The starting design is an antibody Fv that sits across a helix and the neighbouring strands of the cell division protein SepF. Its heavy chain (HC) reaches the strands, one end of the helix and the C-terminal tail, while its light chain (LC) follows the rest of the helix. All structures and binding effects here are model predictions, and experiments might show something different.

Target sequence: MFNKIFSKKKEEEPKIEEFTEVPQEEEGKKVNIMIEKLEGLVDTDPIIKKVKEGNIVLAHIKNLRENNMEELKQSIGKIRTYTANMKGDVVGVGDEWLVVAPPSVEIKRN

Starting design: VH: EVQLVESGGGLIQPGGSLRLSCVVSGFNIKSYEMSWIRQAPGKGLEWVSVIIFISLDLYADSVKGRFTISRDSSQNTLYLQMNSLRAEDTAVYYCARERGPLDAWGQGTLVTVSS VL: DIQMTQSPSPLSASVGDRVTITCQASQDISNLLNWYQQKPGKAPKLLIHDMDELHAGVPSRFSGSGSGTDFTFTISSLQPEDIATYYCQQSVLLYTTFGGGTKVEIK

Co-folded model of the target and the binder:
Amino acid sequence: MFNKIFSKKKEEEPKIEEFTEVPQEEEGKKVNIMIEKLEGLVDTDPIIKKVKEGNIVLAHIKNLRENNMEELKQSIGKIRTYTANMKGDVVGVGDEWLVVAPPSVEIKRN
Amino acid sequence: EVQLVESGGGLIQPGGSLRLSCVVSGFNIKSYEMSWIRQAPGKGLEWVSVIIFISLDLYADSVKGRFTISRDSSQNTLYLQMNSLRAEDTAVYYCARERGPLDAWGQGTLVTVSS
Amino acid sequence: DIQMTQSPSPLSASVGDRVTITCQASQDISNLLNWYQQKPGKAPKLLIHDMDELHAGVPSRFSGSGSGTDFTFTISSLQPEDIATYYCQQSVLLYTTFGGGTKVEIK
Repeated sequence: MFNKIFSKKKEEEPKIEEFTEVPQEEEGKKVNIMIEKLEGLVDTDPIIKKVKEGNIVLAHIKNLRENNMEELKQSIGKIRTYTANMKGDVVGVGDEWLVVAPPSVEIKRN
Repeated sequence: EVQLVESGGGLIQPGGSLRLSCVVSGFNIKSYEMSWIRQAPGKGLEWVSVIIFISLDLYADSVKGRFTISRDSSQNTLYLQMNSLRAEDTAVYYCARERGPLDAWGQGTLVTVSS
Repeated sequence: DIQMTQSPSPLSASVGDRVTITCQASQDISNLLNWYQQKPGKAPKLLIHDMDELHAGVPSRFSGSGSGTDFTFTISSLQPEDIATYYCQQSVLLYTTFGGGTKVEIK
């Protein structure tokens, strides 16, 4: 119970022991790239949630494309609708991958 | 600058076939959704077909089984193969670039299906 | 299967008038509604996307509002070059549907 917050290190200094305080607002702006499988409509909600949380998702669609084209169409439609609502973006790469990006990430097309 | 140029329209008898082409420049056709939209004389806009990935194509009910959308990414060209044409297919056919909104359109090509 | 109903059609107004066109969707489409202008003999062009975002180069007298099922397109002060037919379009699904169009004419 003692909490002397303090260190905000202000100075520098001794940088010895307590040293690394818990980073409070470090600007660790790491953006995760998450590799997922889209194998059915049930996989869409987890993908959308990860994108809402600021992650890029690469979703492998090969199995669904080969086994159930109608469910693939529904799944891609749902993902595209939700990413459009959040001002994100989605594009296909090759014939097997979907790249889904949050609004903080711009997909550049050439 | 983005350009889309359709061609291949003309006069054809019912039951005939035509292939429309849309050559695009200023962007890579495989990076975007591509659509065909048609407009019968004096009427509104009607969506016909879209292709979003290499093999994911969708069609309006009125053209399913008769029309096929495709693209050739090496030539940056979109196609619409139209078979078993009917009088009600008479329209100006536009190709358009889509990402939700249709943000670039060609000038259209007229298809007239008449005896 | 989302039907889009536009009104009025047609619409006559004088230069300088505020013009309002409405679009109603048969089900909730959130803000995924776009507006197009088509002048005679020309292809349509995008004016407003995602309900209220002006497309690049579009004059600020054009605006959009609404949400859900009811949407409004407004020209704040009609100019002679705004004579055209205006279409709404839903972009919720992989396929799209357009409203029937509203032809705007000068009185």

Numbering is sequential along each chain. Binder residues carry HC or LC, and unprefixed residues belong to the target.

In CDR-H2, HC F53 rests on the strand residues V91, G92 and L98, and HC L56 on M69 and K73 of the helix. HC E33 and HC E98 form salt bridges with R80. HC R99 pairs with D89 while lying close to the like-charged R109. The light chain covers the helix from K73 to N85, and LC E53 pairs with K87. Each variant is made from, and compared with, the best design so far, called the working design.

HC I54->T is a predicted loss for binding. The CDR-H2 isoleucine only grazes D95, whereas threonine settles against it. The pose shifts, however, and HC S31 loses its hold on R109 while HC E33 no longer packs on R80. New contacts with I61 and I76 apparently fail to compensate, and the mutation is dropped.

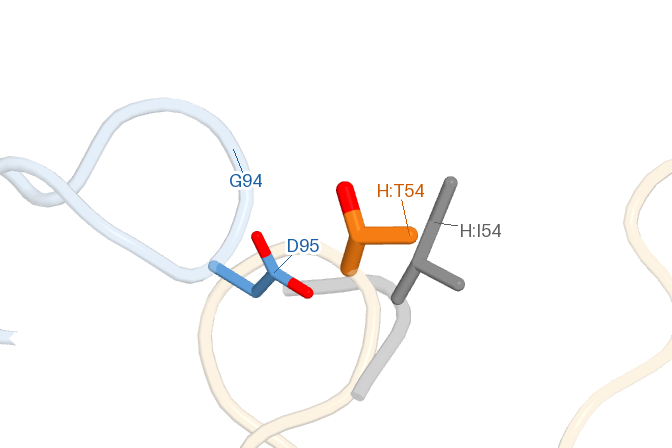
HC I54->T near G94 and D95, with the old binder laid onto the new pose, the old side chain gray, the new one orange and target residues blue. In every panel, a dashed line is a polar contact in that particular model; the discussion ignores those that don't recur across predictions.

When it comes to HC E33->Y/I54->T/R99->D with LC S30->Y, predicted binding gets far worse. No reliable pose emerges, so new contacts cannot be read. The mutations remove the side chains that paired with R80 and D89 and hydrogen-bonded to N85. Losing both salt bridges is a plausible cause, but no single mutation can be blamed.

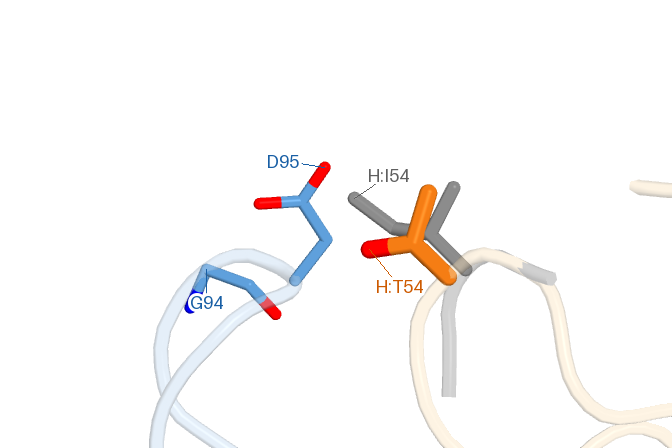
HC I54->T near G94 and D95, with the variant laid onto the earlier design's pose.

The takeaway for HC R99->G is that modelled binding deteriorates sharply, again without a trustworthy pose. Glycine gives up the salt bridge to D89 and the packing against R109, and may make CDR-H3 more flexible. The arginine evidently contributes more than its nearness to another positive charge costs, so it stays.

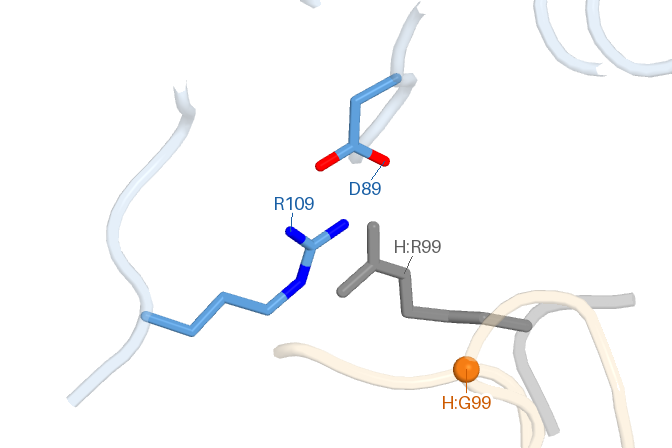
HC R99->G near D89 and R109, with the variant laid onto the earlier design's pose.

With HC I54->F, the Fv is predicted to bind more tightly. Where isoleucine hardly reached the target, phenylalanine lies among I61, I76, G92, D95, E96, W97 and L98, and its backbone hydrogen-bonds to R65. The ring appears to fill a largely hydrophobic pocket between helix and strands that isoleucine and threonine are too small to occupy. Although HC E33 loses its packing on R80, this variant becomes the working design.

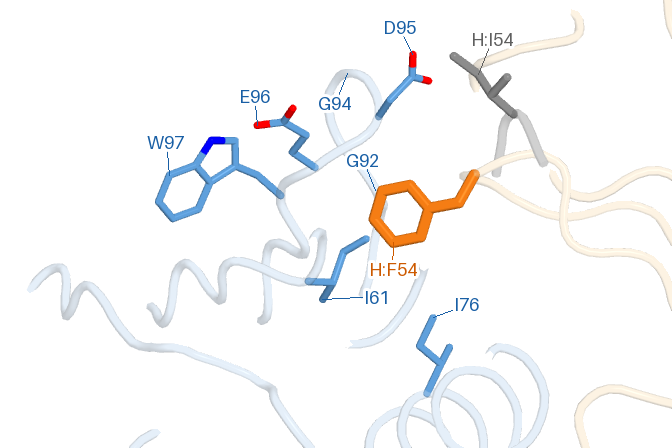
HC I54->F with I61, I76, G92, D95, E96 and W97.

HC F27->I/L56->G amounts to a large predicted loss, and the complex cannot be placed with confidence. HC F27 in CDR-H1 only brushed N110, but HC L56 covered M69, L72 and K73. Stripping that nonpolar cover from the helix is the more obvious explanation, though the phenylalanine may also support its own loop. Neither mutation is kept.

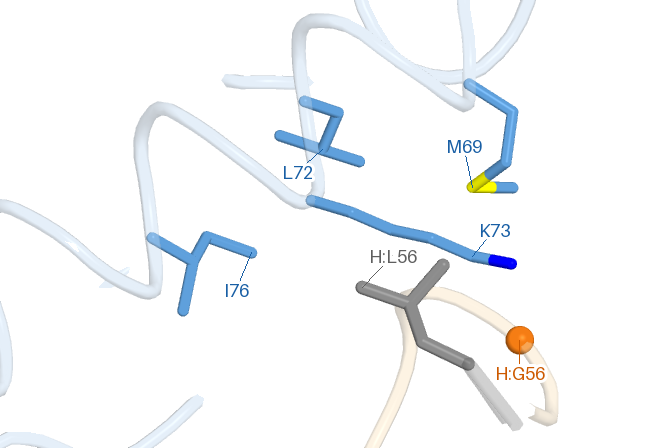
HC L56->G beside M69, L72, K73 and I76.

As for HC D57->E, computed binding stays about where it was. This CDR-H2 position keeps its backbone hydrogen bond to K73, but the longer acid loses the salt bridge that aspartate makes to the same lysine in the working design. That ion pair seems to be worth little, and aspartate remains.

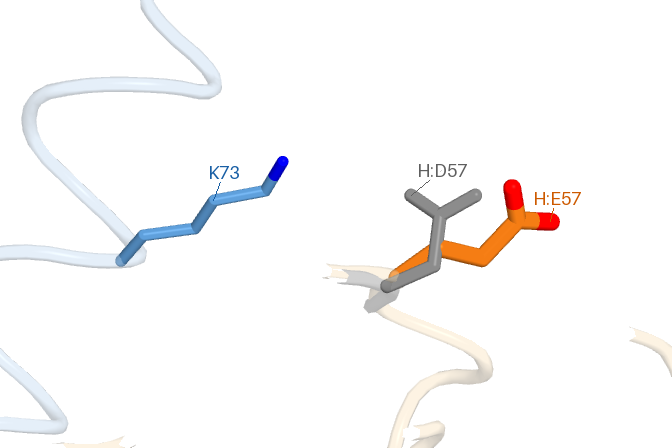
HC D57->E beside K73.

For HC S31->L/F53->M, the upshot is that predicted binding improves. Leucine in CDR-H1 keeps serine's packing and backbone hydrogen bond with R109, and methionine touches the same I76, V90, V91, G92 and L98 as phenylalanine did. HC E33 packs on R80 again, while LC L94 leaves K73. Such similar contacts do not explain the gain, although a flexible methionine might fit better beside the ring of HC F54. Both mutations enter the working design.

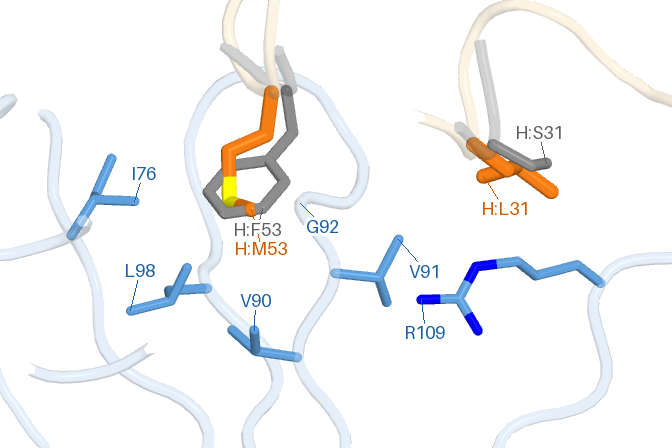
HC F53->M and HC S31->L with I76, V90, V91, G92, L98 and R109, the old binder laid onto the new pose.

Carrying LC S91->Y/L93->A, the Fv is expected to bind much like the working design. In CDR-L3, tyrosine only skims R80 and A84, little more than serine did. Alanine preserves the backbone hydrogen bond to R80 and adds another to T81. Such bonds need no particular side chain, which may explain the tolerance. The pair is not adopted.

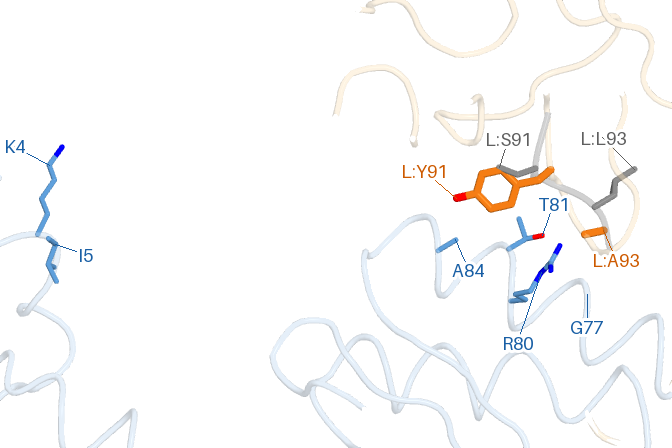
LC L93->A and LC S91->Y near I5, G77, R80, T81 and A84.

HC F27->Q/F54->N/L58->Y/R99->D comes out as a heavy loss for predicted binding. Asparagine vacates the pocket and merely grazes D95. Aspartate trades the salt bridge with D89 for one with R109, tyrosine gains contact with K73, and glutamine just reaches N110. The pose shifts, and the light chain loses polar links to T81, N85 and K87, despite a new hydrogen bond to that lysine. The emptied pocket and the lost arginine are both likely causes, and the variant is set aside.

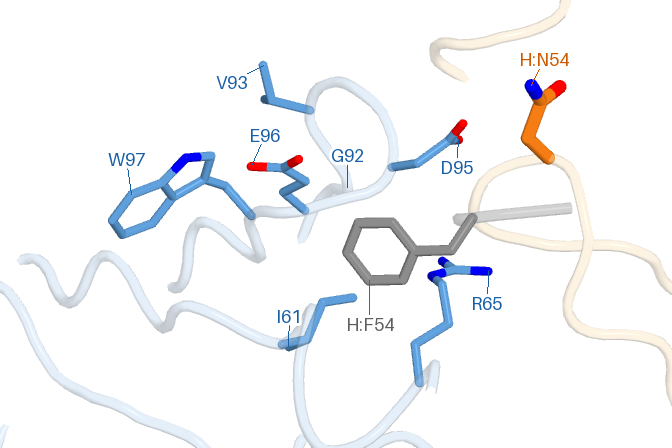
HC F54->N with I61, R65, G92, D95 and W97.

Turning to HC L56->T with LC L94->Y, modelled binding gets much worse. Threonine retains K73 but lets go of M69 and L72, and the salt bridge from HC D57 to K73 disappears. The CDR-L3 tyrosine adds I76 to the existing contacts with G77 and R80. As in the glycine variant, a smaller residue at HC 56 uncovers nonpolar helix surface, though the bulky tyrosine may share responsibility. Both leucines stay.

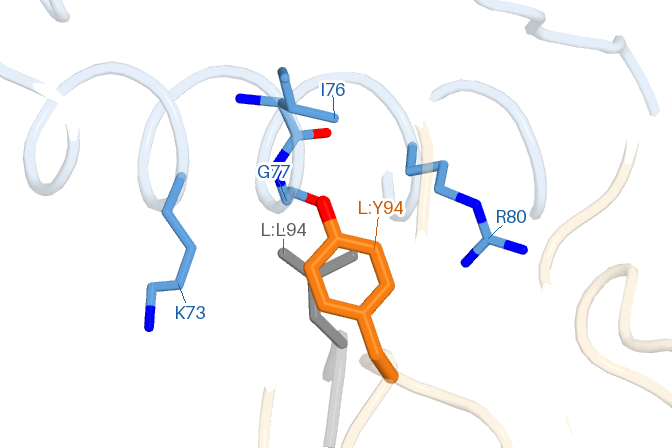
LC L94->Y beside K73, I76, G77 and R80.

The verdict on HC L56->I/L58->D with LC S30->G/E53->D is that predicted binding improves. Isoleucine keeps hydrophobic cover on L72 and K73, exchanging M69 for I76. HC D58 packs on K73 and takes over its salt bridge from HC D57, where leucine had made no lasting contact.

In CDR-L1, glycine gives up serine's hydrogen bond to N85, but the backbone of LC N31 supplies one, and LC L32 gains F2 and N85. LC D53 in CDR-L2 maintains the pairing with K87. The credit cannot be divided among these mutations, and all are carried into the working design.

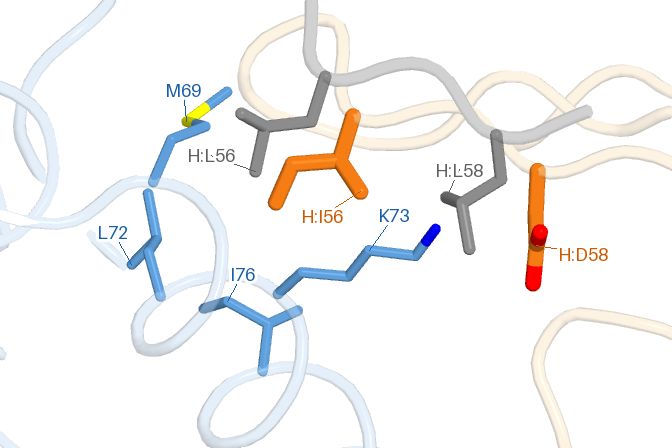
HC L56->I and HC L58->D with M69, L72, K73 and I76.

With HC D57->T, the Fv is predicted to bind about as tightly as before. The backbone hydrogen bond to K73 survives, as it did with glutamate. The position appears to work through its main chain, and the working design is unchanged.

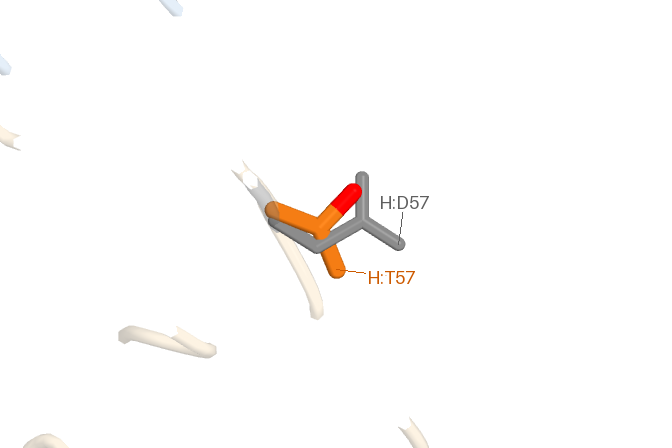
HC D57->T, with no target residue close enough to be drawn.

LC V92->A is essentially a non-event for computed binding. Alanine keeps the backbone hydrogen bond to T81 but loses F2. LC L32 also leaves F2, LC L93 leaves I5, and HC M53 leaves L98. The indifference suggests that packing on the target's N-terminus adds little. Valine is retained.

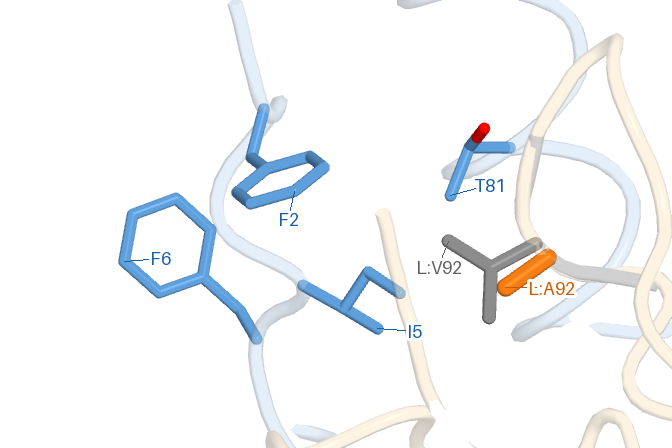
LC V92->A near F2, I5, F6 and T81.

In the case of HC Y32->E/D57->E with LC G30->T/L93->A, predicted binding gets worse. HC E32 scarcely reaches R109, on which the CDR-H1 tyrosine packed, and HC R99 loses its salt bridge to D89. LC A93 loses I5, F6 and the backbone bond to R80. Threonine hydrogen-bonds to N85, and HC E57 keeps its backbone bond to K73. Since HC D57->E and LC L93->A appeared in neutral variants earlier, suspicion falls on the lost tyrosine, though it is not isolated. None is kept.

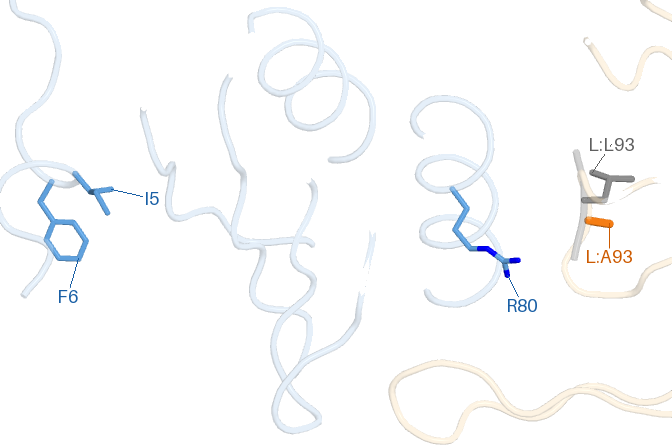
LC L93->A near I5, F6 and R80.

The takeaway for HC L31->G/I52->V is that modelled binding deteriorates. Glycine retains the backbone bond to R109 but loses leucine's packing on it and on V91. Valine in CDR-H2 gives up a faint contact with I76, and HC K30 loses a salt bridge with D95. Both mutations remove nonpolar bulk, probably loosening the fit, and both are discarded.

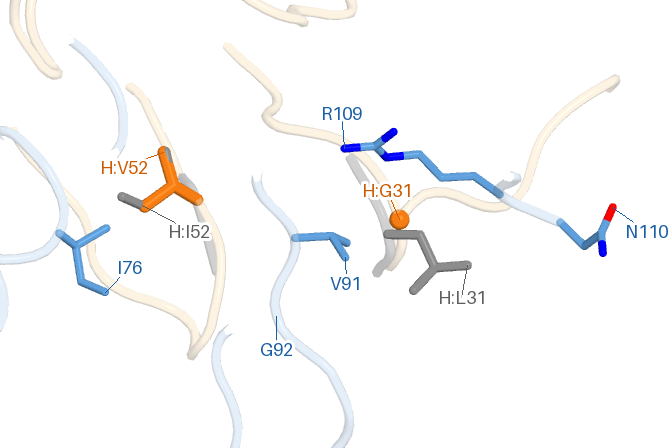
HC L31->G and HC I52->V near I76, V91, G92 and R109.

Bearing HC N28->P with LC N31->I, the Fv is expected to bind much as the working design does. Proline packs on N110, and isoleucine adds packing on N85 and K87 while keeping the backbone bond to N85. LC L93 loses F6. Extra contact with these polar residues at the rim seems to bring little, and the pair is not adopted.

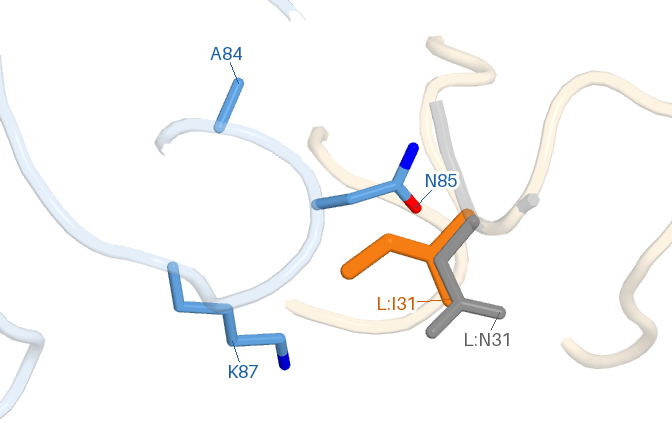
LC N31->I beside A84, N85 and K87.

The best design overall carries HC S31->L/F53->M/I54->F/L56->I/L58->D and LC S30->G/E53->D. It has a confidently modelled interface and is predicted to bind far better than the starting design.

Final design: VH: EVQLVESGGGLIQPGGSLRLSCVVSGFNIKLYEMSWIRQAPGKGLEWVSVIIMFSIDDYADSVKGRFTISRDSSQNTLYLQMNSLRAEDTAVYYCARERGPLDAWGQGTLVTVSS VL: DIQMTQSPSPLSASVGDRVTITCQASQDIGNLLNWYQQKPGKAPKLLIHDMDDLHAGVPSRFSGSGSGTDFTFTISSLQPEDIATYYCQQSVLLYTTFGGGTKVEIK

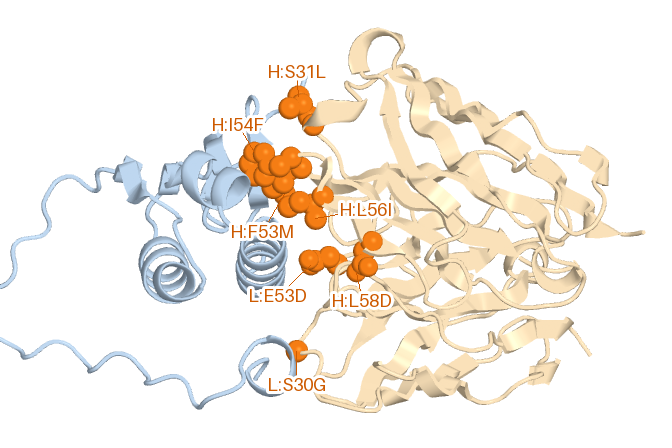
The whole final complex, with the target pale blue, the binder pale orange and side chains that differ from the start as orange spheres.

For this target, the predictions favor a hydrophobic CDR-H2 set between helix and strands. The best-supported features are an aromatic ring at HC 54, in the pocket lined by I61, I76, W97 and L98, and arginine at HC 99 facing D89. Better variants also carry methionine at HC 53 on the strands, leucine at HC 31 over V91 and R109, and leucine or isoleucine at HC 56 on the helix, although these are not tested singly.

Around this core, the favored design keeps tyrosine at HC 32 against R109 and sets acids against the target's basic residues: HC 33 and HC 98 at R80, HC 58 at K73, and LC 52 and LC 53 at K87. HC 57 and LC 92 bond through their backbones and tolerate the substitutions tried. The predictions argue against small or polar residues at HC 54 and HC 56, against trimming HC 31 and HC 52 together, and against replacing HC R99 to relieve its apparent repulsion from R109.